# Nanobody designs against peptidyl-tRNA hydrolase

The target, peptidyl-tRNA hydrolase: MVLVARKDLKLSAGKLAVQCAHAATSCTLVATRNEKRLFERWKNNGARKICLQVDNLQSLQVIAGQAQSANLITHIVKDAGHTEIPPGTVTVLGIGPGPRRSIDAIVRELKPY

The starting nanobody, numbered sequentially along its chain: QVQLVESGGGLVQAGGSLRLSCAASGYTSSLRLEGWYRQAPGKERELVAGIIVSSGTTYYADSVKGRFTISRDNAKNTVYLQMNSLKPEDTAVYYCAASSSRDYRIDYWGQGTQVTVSS

In silico complex, binder last:
């Protein structure tokens, strides 16, 4: 599973952690319903996650579009407006769990957060 | 360093079709990605479609999948967006976009072309 966060929002560590948790929870729930074999394999191998960064919304949308077109599990997190940023702001994209080669083809050039 | 010029916008009835073109000039050998974004009044600029220059891989926003087709003529450095089955909600300014960045950061934007879909 890959989590892609917007660097331009300059989220605090606590906010980033919660936004990433929303993405991971939503992607995992989809996997339990639609990709049970991939879910069990990923879960049994430590439910591995990596957080990557993009500079802005437009770059996040490129990554999301590629993942959606590859039929990967995706979830876009929008902030509920409890703190730092306006309500409805796109913060984190979750991708997977899914085939490592398919995910890597989309995200391998992205920097760690 | 790279200039993008859109053409082909206009007014069309719902269910109709338009084809947008984006000609790239300048240091086009650096481009890794070309694509289309759109912006309706009061909304943020959103992805429509894109193409990875090296592989020819295309991708689409869910809202246009099956209706829009992106293509690239490598010899002309021109990207096309074929828009079929147009709906009033497709009304926006359409921007050509390009990236020379490894992480597909959008580095270049065109001036925009208006697409208006009447019911």
């Amino acid at each position: 599973m890959v989590l892609v966060a917007r660097k331009d929002l300059k989220l605090s560590a606590g906010k980033l952690a919660v936004q990433c948790a929303h993405a991971a929870t939503s992607c995992t729930l989809v996997a339990t319903r639609n990709e049970k074999r991939l879910f069990e394999r990923w879960k049994n191998n430590g439910a591995r996650k990596i957080c990557l960064q993009v500079d802005n919304l437009q770059s996040l949308q490129v990554i999301a579009g590629q993942a959606q077109s590859a039929n990967l599990i995706t979830h876009i997190v929008k902030d509920a407006g409890h703190t730092e940023i306006p309500p409805g702001t796109v913060t984190v994209l979750g991708i997977g769990p899914g085939p490592r080669r398919s995910i890597d083809a989309i995200v391998r050039e992205l920097k760690p957060y | 360093q790279v200039q993008l010029v859109e053409s082909g916008g206009g007014l069309v009835q719902a269910g109709g079709s338009l084809r947008l073109s984006c000609a790239a000039s300048g240091y086009t050998s650096s481009l890794r990605l070309e694509g289309w974004y759109r912006q309706a009044p009061g909304k943020e600029r959103e992805l429509v479609a894109g193409i990875i220059v090296s592989s020819g891989t295309t991708y689409y926003a869910d809202s246009v999948k099956g209706r829009f087709t992106i293509s690239r003529d490598n010899a002309k450095n021109t990207v096309y967006l074929q828009m079929n089955s147009l709906k009033p909600e497709d009304t926006a300014v359409y921007y050509c976009a390009a990236s020379s960045s490894r992480d597909y950061r959008i580095d270049y934007w065109g001036q925009g072309t208006q697409v208006t879909v009447s019911s």

Every structure and effect on binding described here is computed, not measured in an experiment.

## CDR1, CDR3 and the target's acidic residues

Does predicted binding rise after Leu33Gln + Arg102Lys?

No, it stays flat, and the starting design remains the baseline. In CDR1, Gln33 rests on the target's Val62 as leucine does. In CDR3, Lys102 keeps arginine's positive charge and its contact with the target's Glu109.

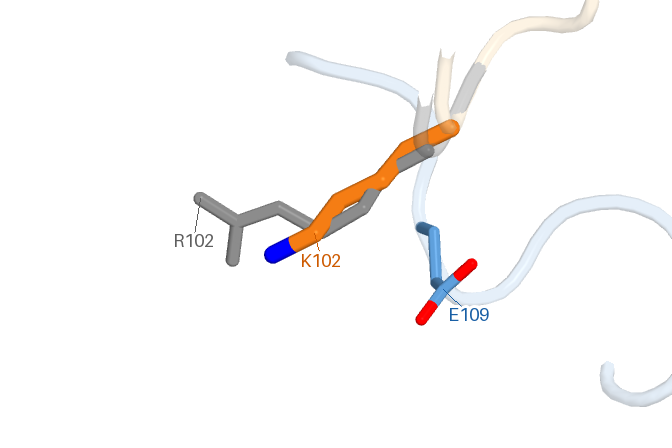
Arg102Lys beside the target's Glu109, with the old side chain gray, the new one orange and target residues blue. Only one of the repeated predictions is pictured each time, with dashes for its possible hydrogen bonds; the discussion ignores those that don't recur across predictions.

What is the verdict on Arg105Ser + Ile106Val?

Highly detrimental in the prediction, with no reliable binding pose. In the baseline's CDR3, Arg105 forms a salt bridge with the target's Asp55, while Ile106 grazes its Gln58, Ser59 and Val62. Serine cannot make that bridge and valine has less reach, but either edit could be responsible.

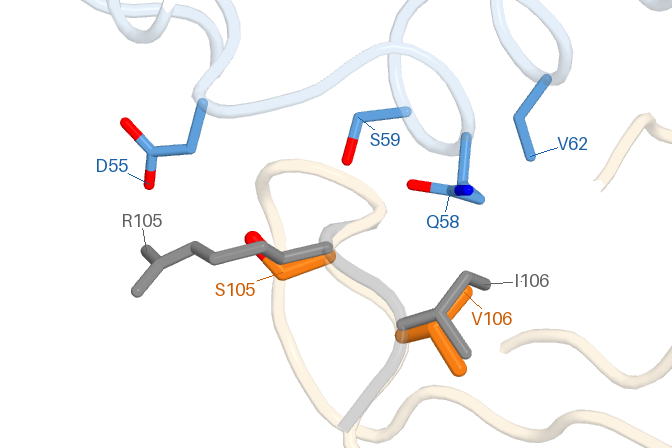
Arg105Ser + Ile106Val with the target's Asp55, Gln58, Ser59 and Val62.

Does Asp103Arg bring about stronger binding than the baseline's?

Yes, stronger binding is predicted, and this becomes the baseline. The binder's Asp103 sits near the target's Asp55, another negative charge. Arginine instead hydrogen-bonds to the backbone of the target's Glu109 and lies against that residue and Lys111. Relieving the acidic repulsion probably helps, despite the new like charge at Lys111.

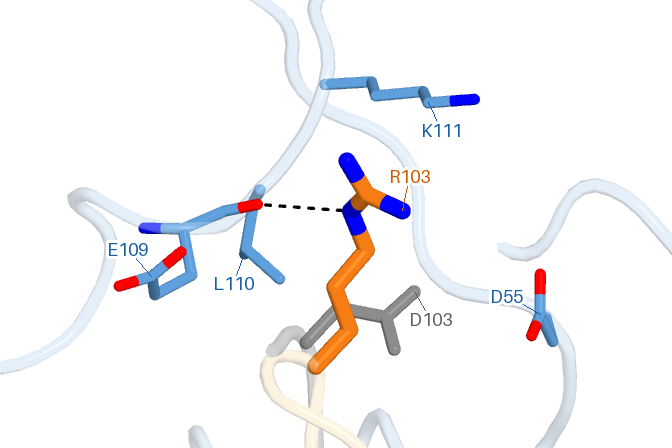
Asp103Arg with the target's Asp55, Glu109, Leu110 and Lys111.

## Around the target's Val62 helix

Is Tyr59Asn + Tyr104Arg better, worse or a tie?

Much worse, by prediction, and no dependable pose emerges. Tyr59 in CDR2 covers the target's Val62, Gly65 and Gln66, and Tyr104 in CDR3 also touches Val62. Polar replacements presumably cover this helix poorly, though their effects cannot be separated.

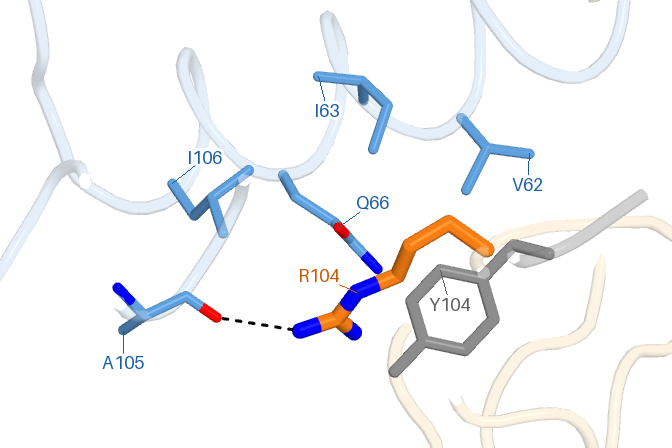
Tyr104Arg with the target's Val62, Ile63, Gln66, Ala105 and Ile106.

Does binding rise after Tyr59Val?

No, predicted binding falls steeply, and the pose becomes uncertain. The target's Gly65 has no side chain, leaving a flat stretch of helix that suits a broad ring. Valine is probably too short to span it from Val62 to Gln66.

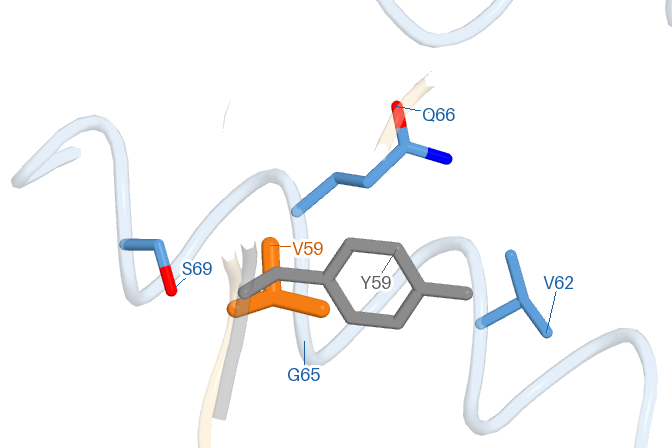
Tyr59Val laid onto the baseline's pose, with the target's Val62, Gly65, Gln66 and Ser69.

What is the verdict on Leu33Asn + Arg102Asn?

Beneficial in the model, so both edits join the baseline. Asn33 only brushes the target's Val62 and Gln66, where leucine packs on Val62, and Asn102 keeps the contact with its Glu109. Elsewhere, the binder's Glu44 gains a salt bridge with the target's Arg6, and its Ile52 meets Gln66, while its Tyr37 and Tyr60 lose hydrogen bonds. The gain may reflect this wider resettling, and neither edit can be singled out.

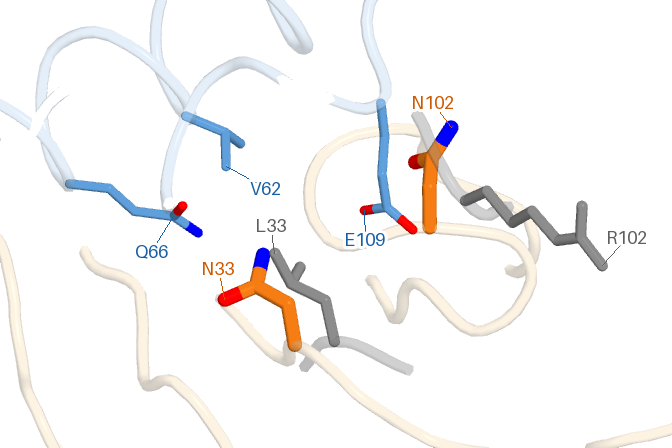
Leu33Asn + Arg102Asn with the target's Val62, Gln66 and Glu109.

Does Tyr59Leu bring about stronger binding than the baseline's?

No, predicted binding weakens greatly, without a trustworthy pose. Leucine is hydrophobic and longer than valine, but lacks tyrosine's flat face for the target's Val62, Gly65 and Gln66. Hydrophobicity alone seems insufficient.

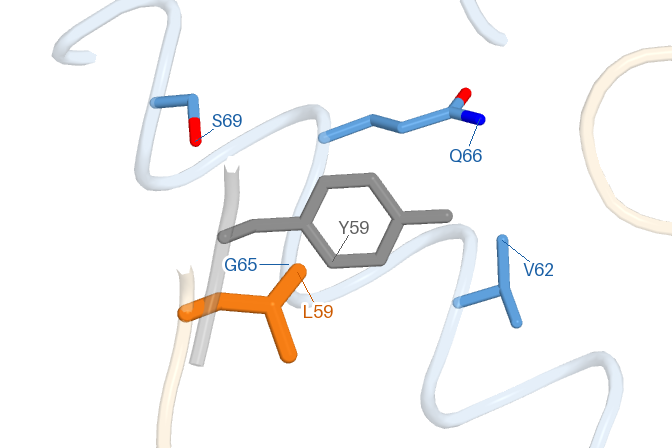
Tyr59Leu with the target's Val62, Gly65, Gln66 and Ser69.

Is Arg103Asp + Tyr104Asp better, worse or a tie?

Far worse in the prediction, with no clear pose. In this baseline, Arg103 hydrogen-bonds with the target's Gln66, Ala105 and Glu109, and Tyr104 nestles against its Val62, Ile63, Glu109 and Leu110. The edits restore an acid already disfavored at 103 and put another against a largely nonpolar patch, so both may contribute.

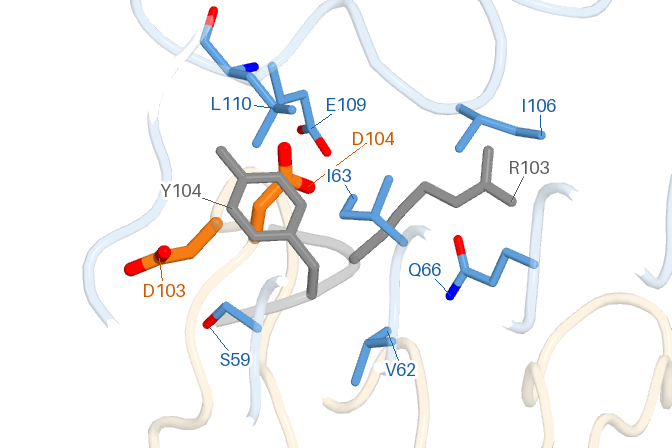
Arg103Asp + Tyr104Asp laid onto the baseline's pose, with target residues including Val62, Ile63, Glu109 and Leu110.

Does binding rise after Tyr59Val on the current baseline?

No, predicted binding again drops sharply and the pose is unresolved. The asparagines at binder positions 33 and 102 apparently cannot make up for removing the ring from the target's Val62, Gly65 and Gln66.

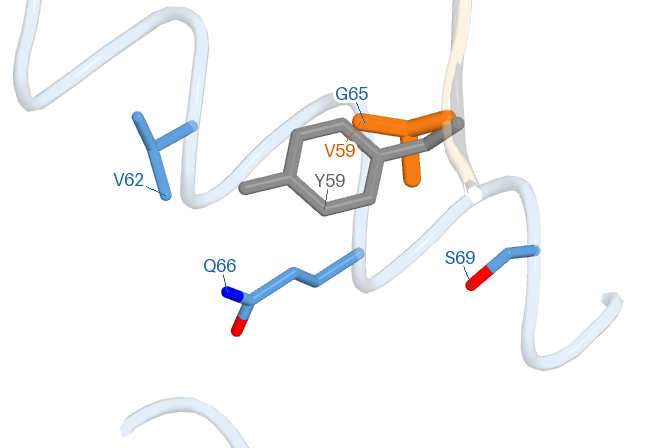
Tyr59Val laid onto the baseline's pose, with the target's Val62, Gly65, Gln66 and Ser69.

What is the verdict on Tyr59Asn + Tyr104Glu?

Severely detrimental, as modelled, with no credible pose. Asparagine offers little cover for the target's helix, and glutamate would bring charge to its nonpolar Ile63 and Leu110. Since edits at binder position 59 can do this much damage alone, glutamate's share is unknown.

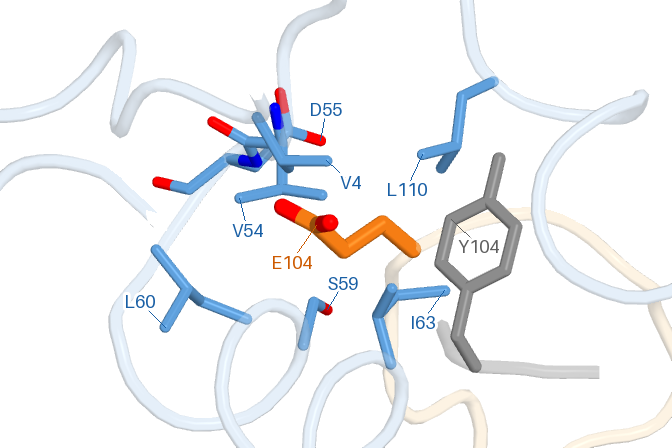
Tyr104Glu laid onto the baseline's pose, with target residues including Asp55, Ser59, Ile63 and Leu110.

Does Ile52Tyr + Tyr59His bring about stronger binding than the baseline's?

No, much weaker binding is predicted. Tyr52 in CDR2 keeps isoleucine's contact with the target's Gln66, but His59 touches only Gly65, giving up Val62 and Gln66. The binder's Asn102 also leaves the target's Glu109. Histidine's smaller, more polar ring is a plausible cause, though it is not tested alone.

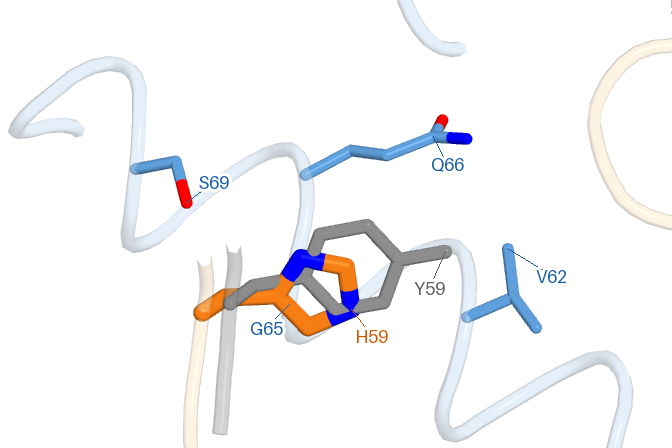
Tyr59His with the target's Val62, Gly65, Gln66 and Ser69.

Is Tyr59His + Ile106Asn better, worse or a tie?

Worse by a wide margin in the model. His59 again reaches only the target's Gly65, and Asn106 loses isoleucine's light touch on the helix. The framework's Trp109 also parts from the target's Gln58. The recurring pattern points toward histidine without clearing Asn106.

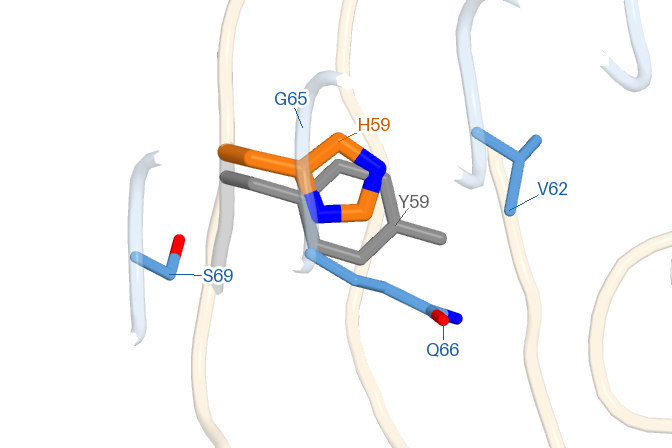
Tyr59His, from the design that also carries Ile106Asn, with the target's Val62, Gly65, Gln66 and Ser69.

## The target's Glu109 loop and the neighboring helices

Does binding rise after Asn102Lys?

No, predicted binding stays level, so asparagine is kept. Lysine trades packing against the target's Glu109 for a hydrogen bond to its backbone. No salt bridge forms, which may be why the added charge brings no gain.

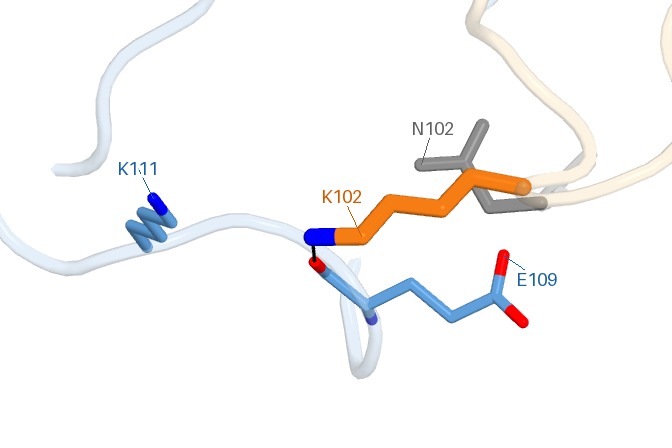
Asn102Lys with the target's Glu109 and Lys111.

What is the verdict on Tyr59Gln?

Detrimental by prediction, though less so than the preceding edits at this position. Glutamine stays on the target's Gly65 and hydrogen-bonds to the backbone of its Gln61, but gives up Val62 and Gln66. The binder's Ile52 loses Gln66 too. The new bond seems only partial compensation for the ring.

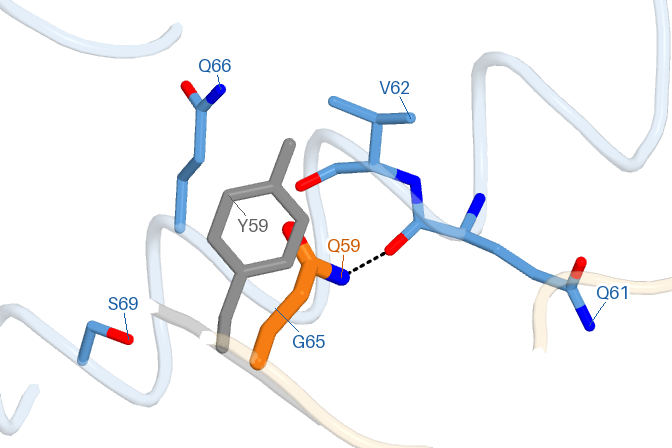
Tyr59Gln with the target's Gln61, Val62, Gly65, Gln66 and Ser69.

Does Arg103Thr bring about stronger binding than the baseline's?

No, predicted binding roughly matches the baseline, which keeps arginine. Threonine retains the backbone hydrogen bond to the target's Gln66 but drops those to Ala105 and Glu109. That a small neutral residue does as well suggests the earlier gain came mainly from removing aspartate.

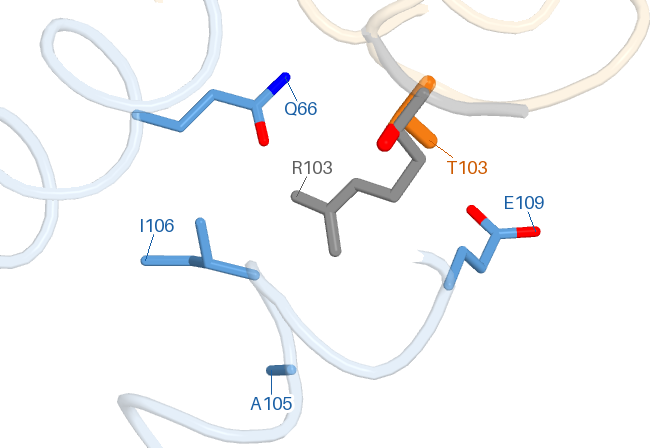
Arg103Thr with the target's Gln66, Ala105, Ile106 and Glu109.

Is Arg32Tyr + Ile106Leu better, worse or a tie?

Better in the prediction, and both edits are carried forward. In CDR1, Arg32's salt bridge with the target's Glu109 gives way to a tyrosine with no lasting contact. Leu106 skims only the target's Gln58, where isoleucine also brushes Ser59 and Val62. The binder's Arg105 regains its bridge to the target's Asp55, but its Asn102 and Tyr104 lose some packing. These contacts do not clearly explain the gain.

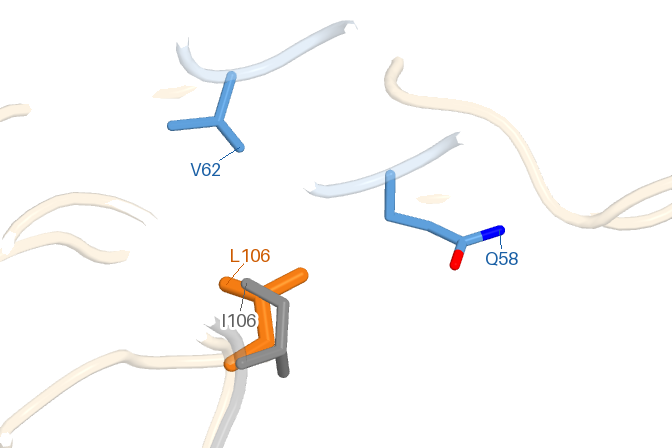
Ile106Leu with the target's Gln58 and Val62.

Does binding rise after Tyr59Ser?

No, predicted binding falls heavily, and no convincing pose remains. Serine keeps a hydroxyl but has no ring to lay over the target's Val62, Gly65 and Gln66, again suggesting that tyrosine's broad surface is what matters.

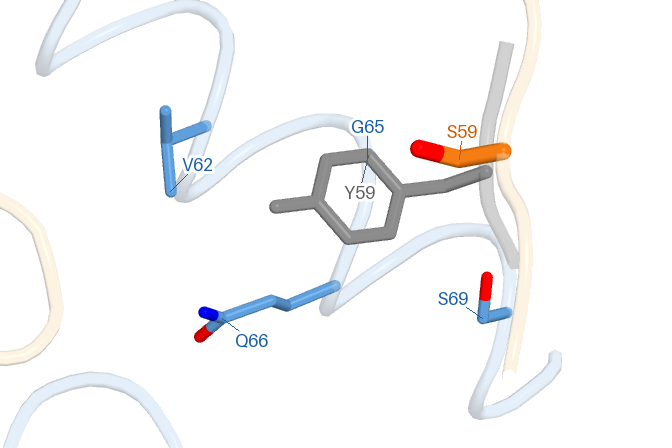
Tyr59Ser with the target's Val62, Gly65, Gln66 and Ser69.

What is the verdict on Tyr104Ile?

Neutral, as computed, so tyrosine stays. Isoleucine still packs on the target's Ser59, Ile63 and Leu110, but loses the contact with Glu109 and the backbone hydrogen bond to Ser59. The binder's Arg105 also loses its salt bridge. Nonpolar bulk appears to be enough here, even without a ring.

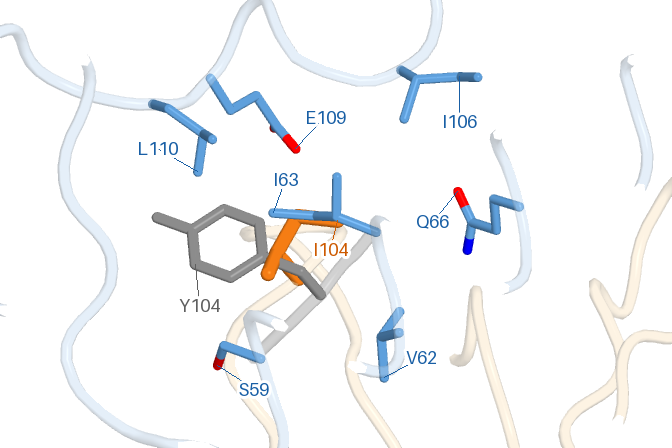
Tyr104Ile with target residues including Ser59, Ile63, Glu109 and Leu110.

## What this target wants from a binder

The best design carries Arg32Tyr + Leu33Asn + Arg102Asn + Asp103Arg + Ile106Leu. It has a confidently modelled interface and is predicted to bind far better than the starting nanobody.

Its sequence: QVQLVESGGGLVQAGGSLRLSCAASGYTSSLYNEGWYRQAPGKERELVAGIIVSSGTTYYADSVKGRFTISRDNAKNTVYLQMNSLKPEDTAVYYCAASSSNRYRLDYWGQGTQVTVSS

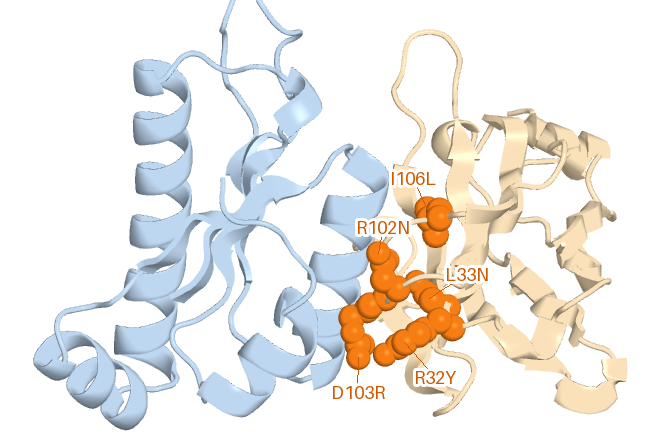
The final complex, with the target pale blue, the binder pale orange and side chains that differ from the start as orange spheres.

Above all, the predictions favor tyrosine at binder position 59, spread over the target's Val62, Gly65 and Gln66. Every design that replaces it fares worse. At binder position 104 they favor a bulky hydrophobic residue, tyrosine or isoleucine, against the target's Ile63 and Leu110. Charged residues there appear only in poorly scoring paired edits. At 103 they favor arginine or threonine and avoiding aspartate, while 102 accepts asparagine or lysine.

The binder's Arg105 suits the target's Asp55, although that bridge can lapse without an overall predicted loss. Shrinking binder residues 105 and 106 together is disfavored. The framework, never edited here, completes the modelled interface: Tyr37, Arg45, Leu47 and Trp109 line the target's helix around Gln58 and Gln61, and Glu44 pairs with the target's Arg6.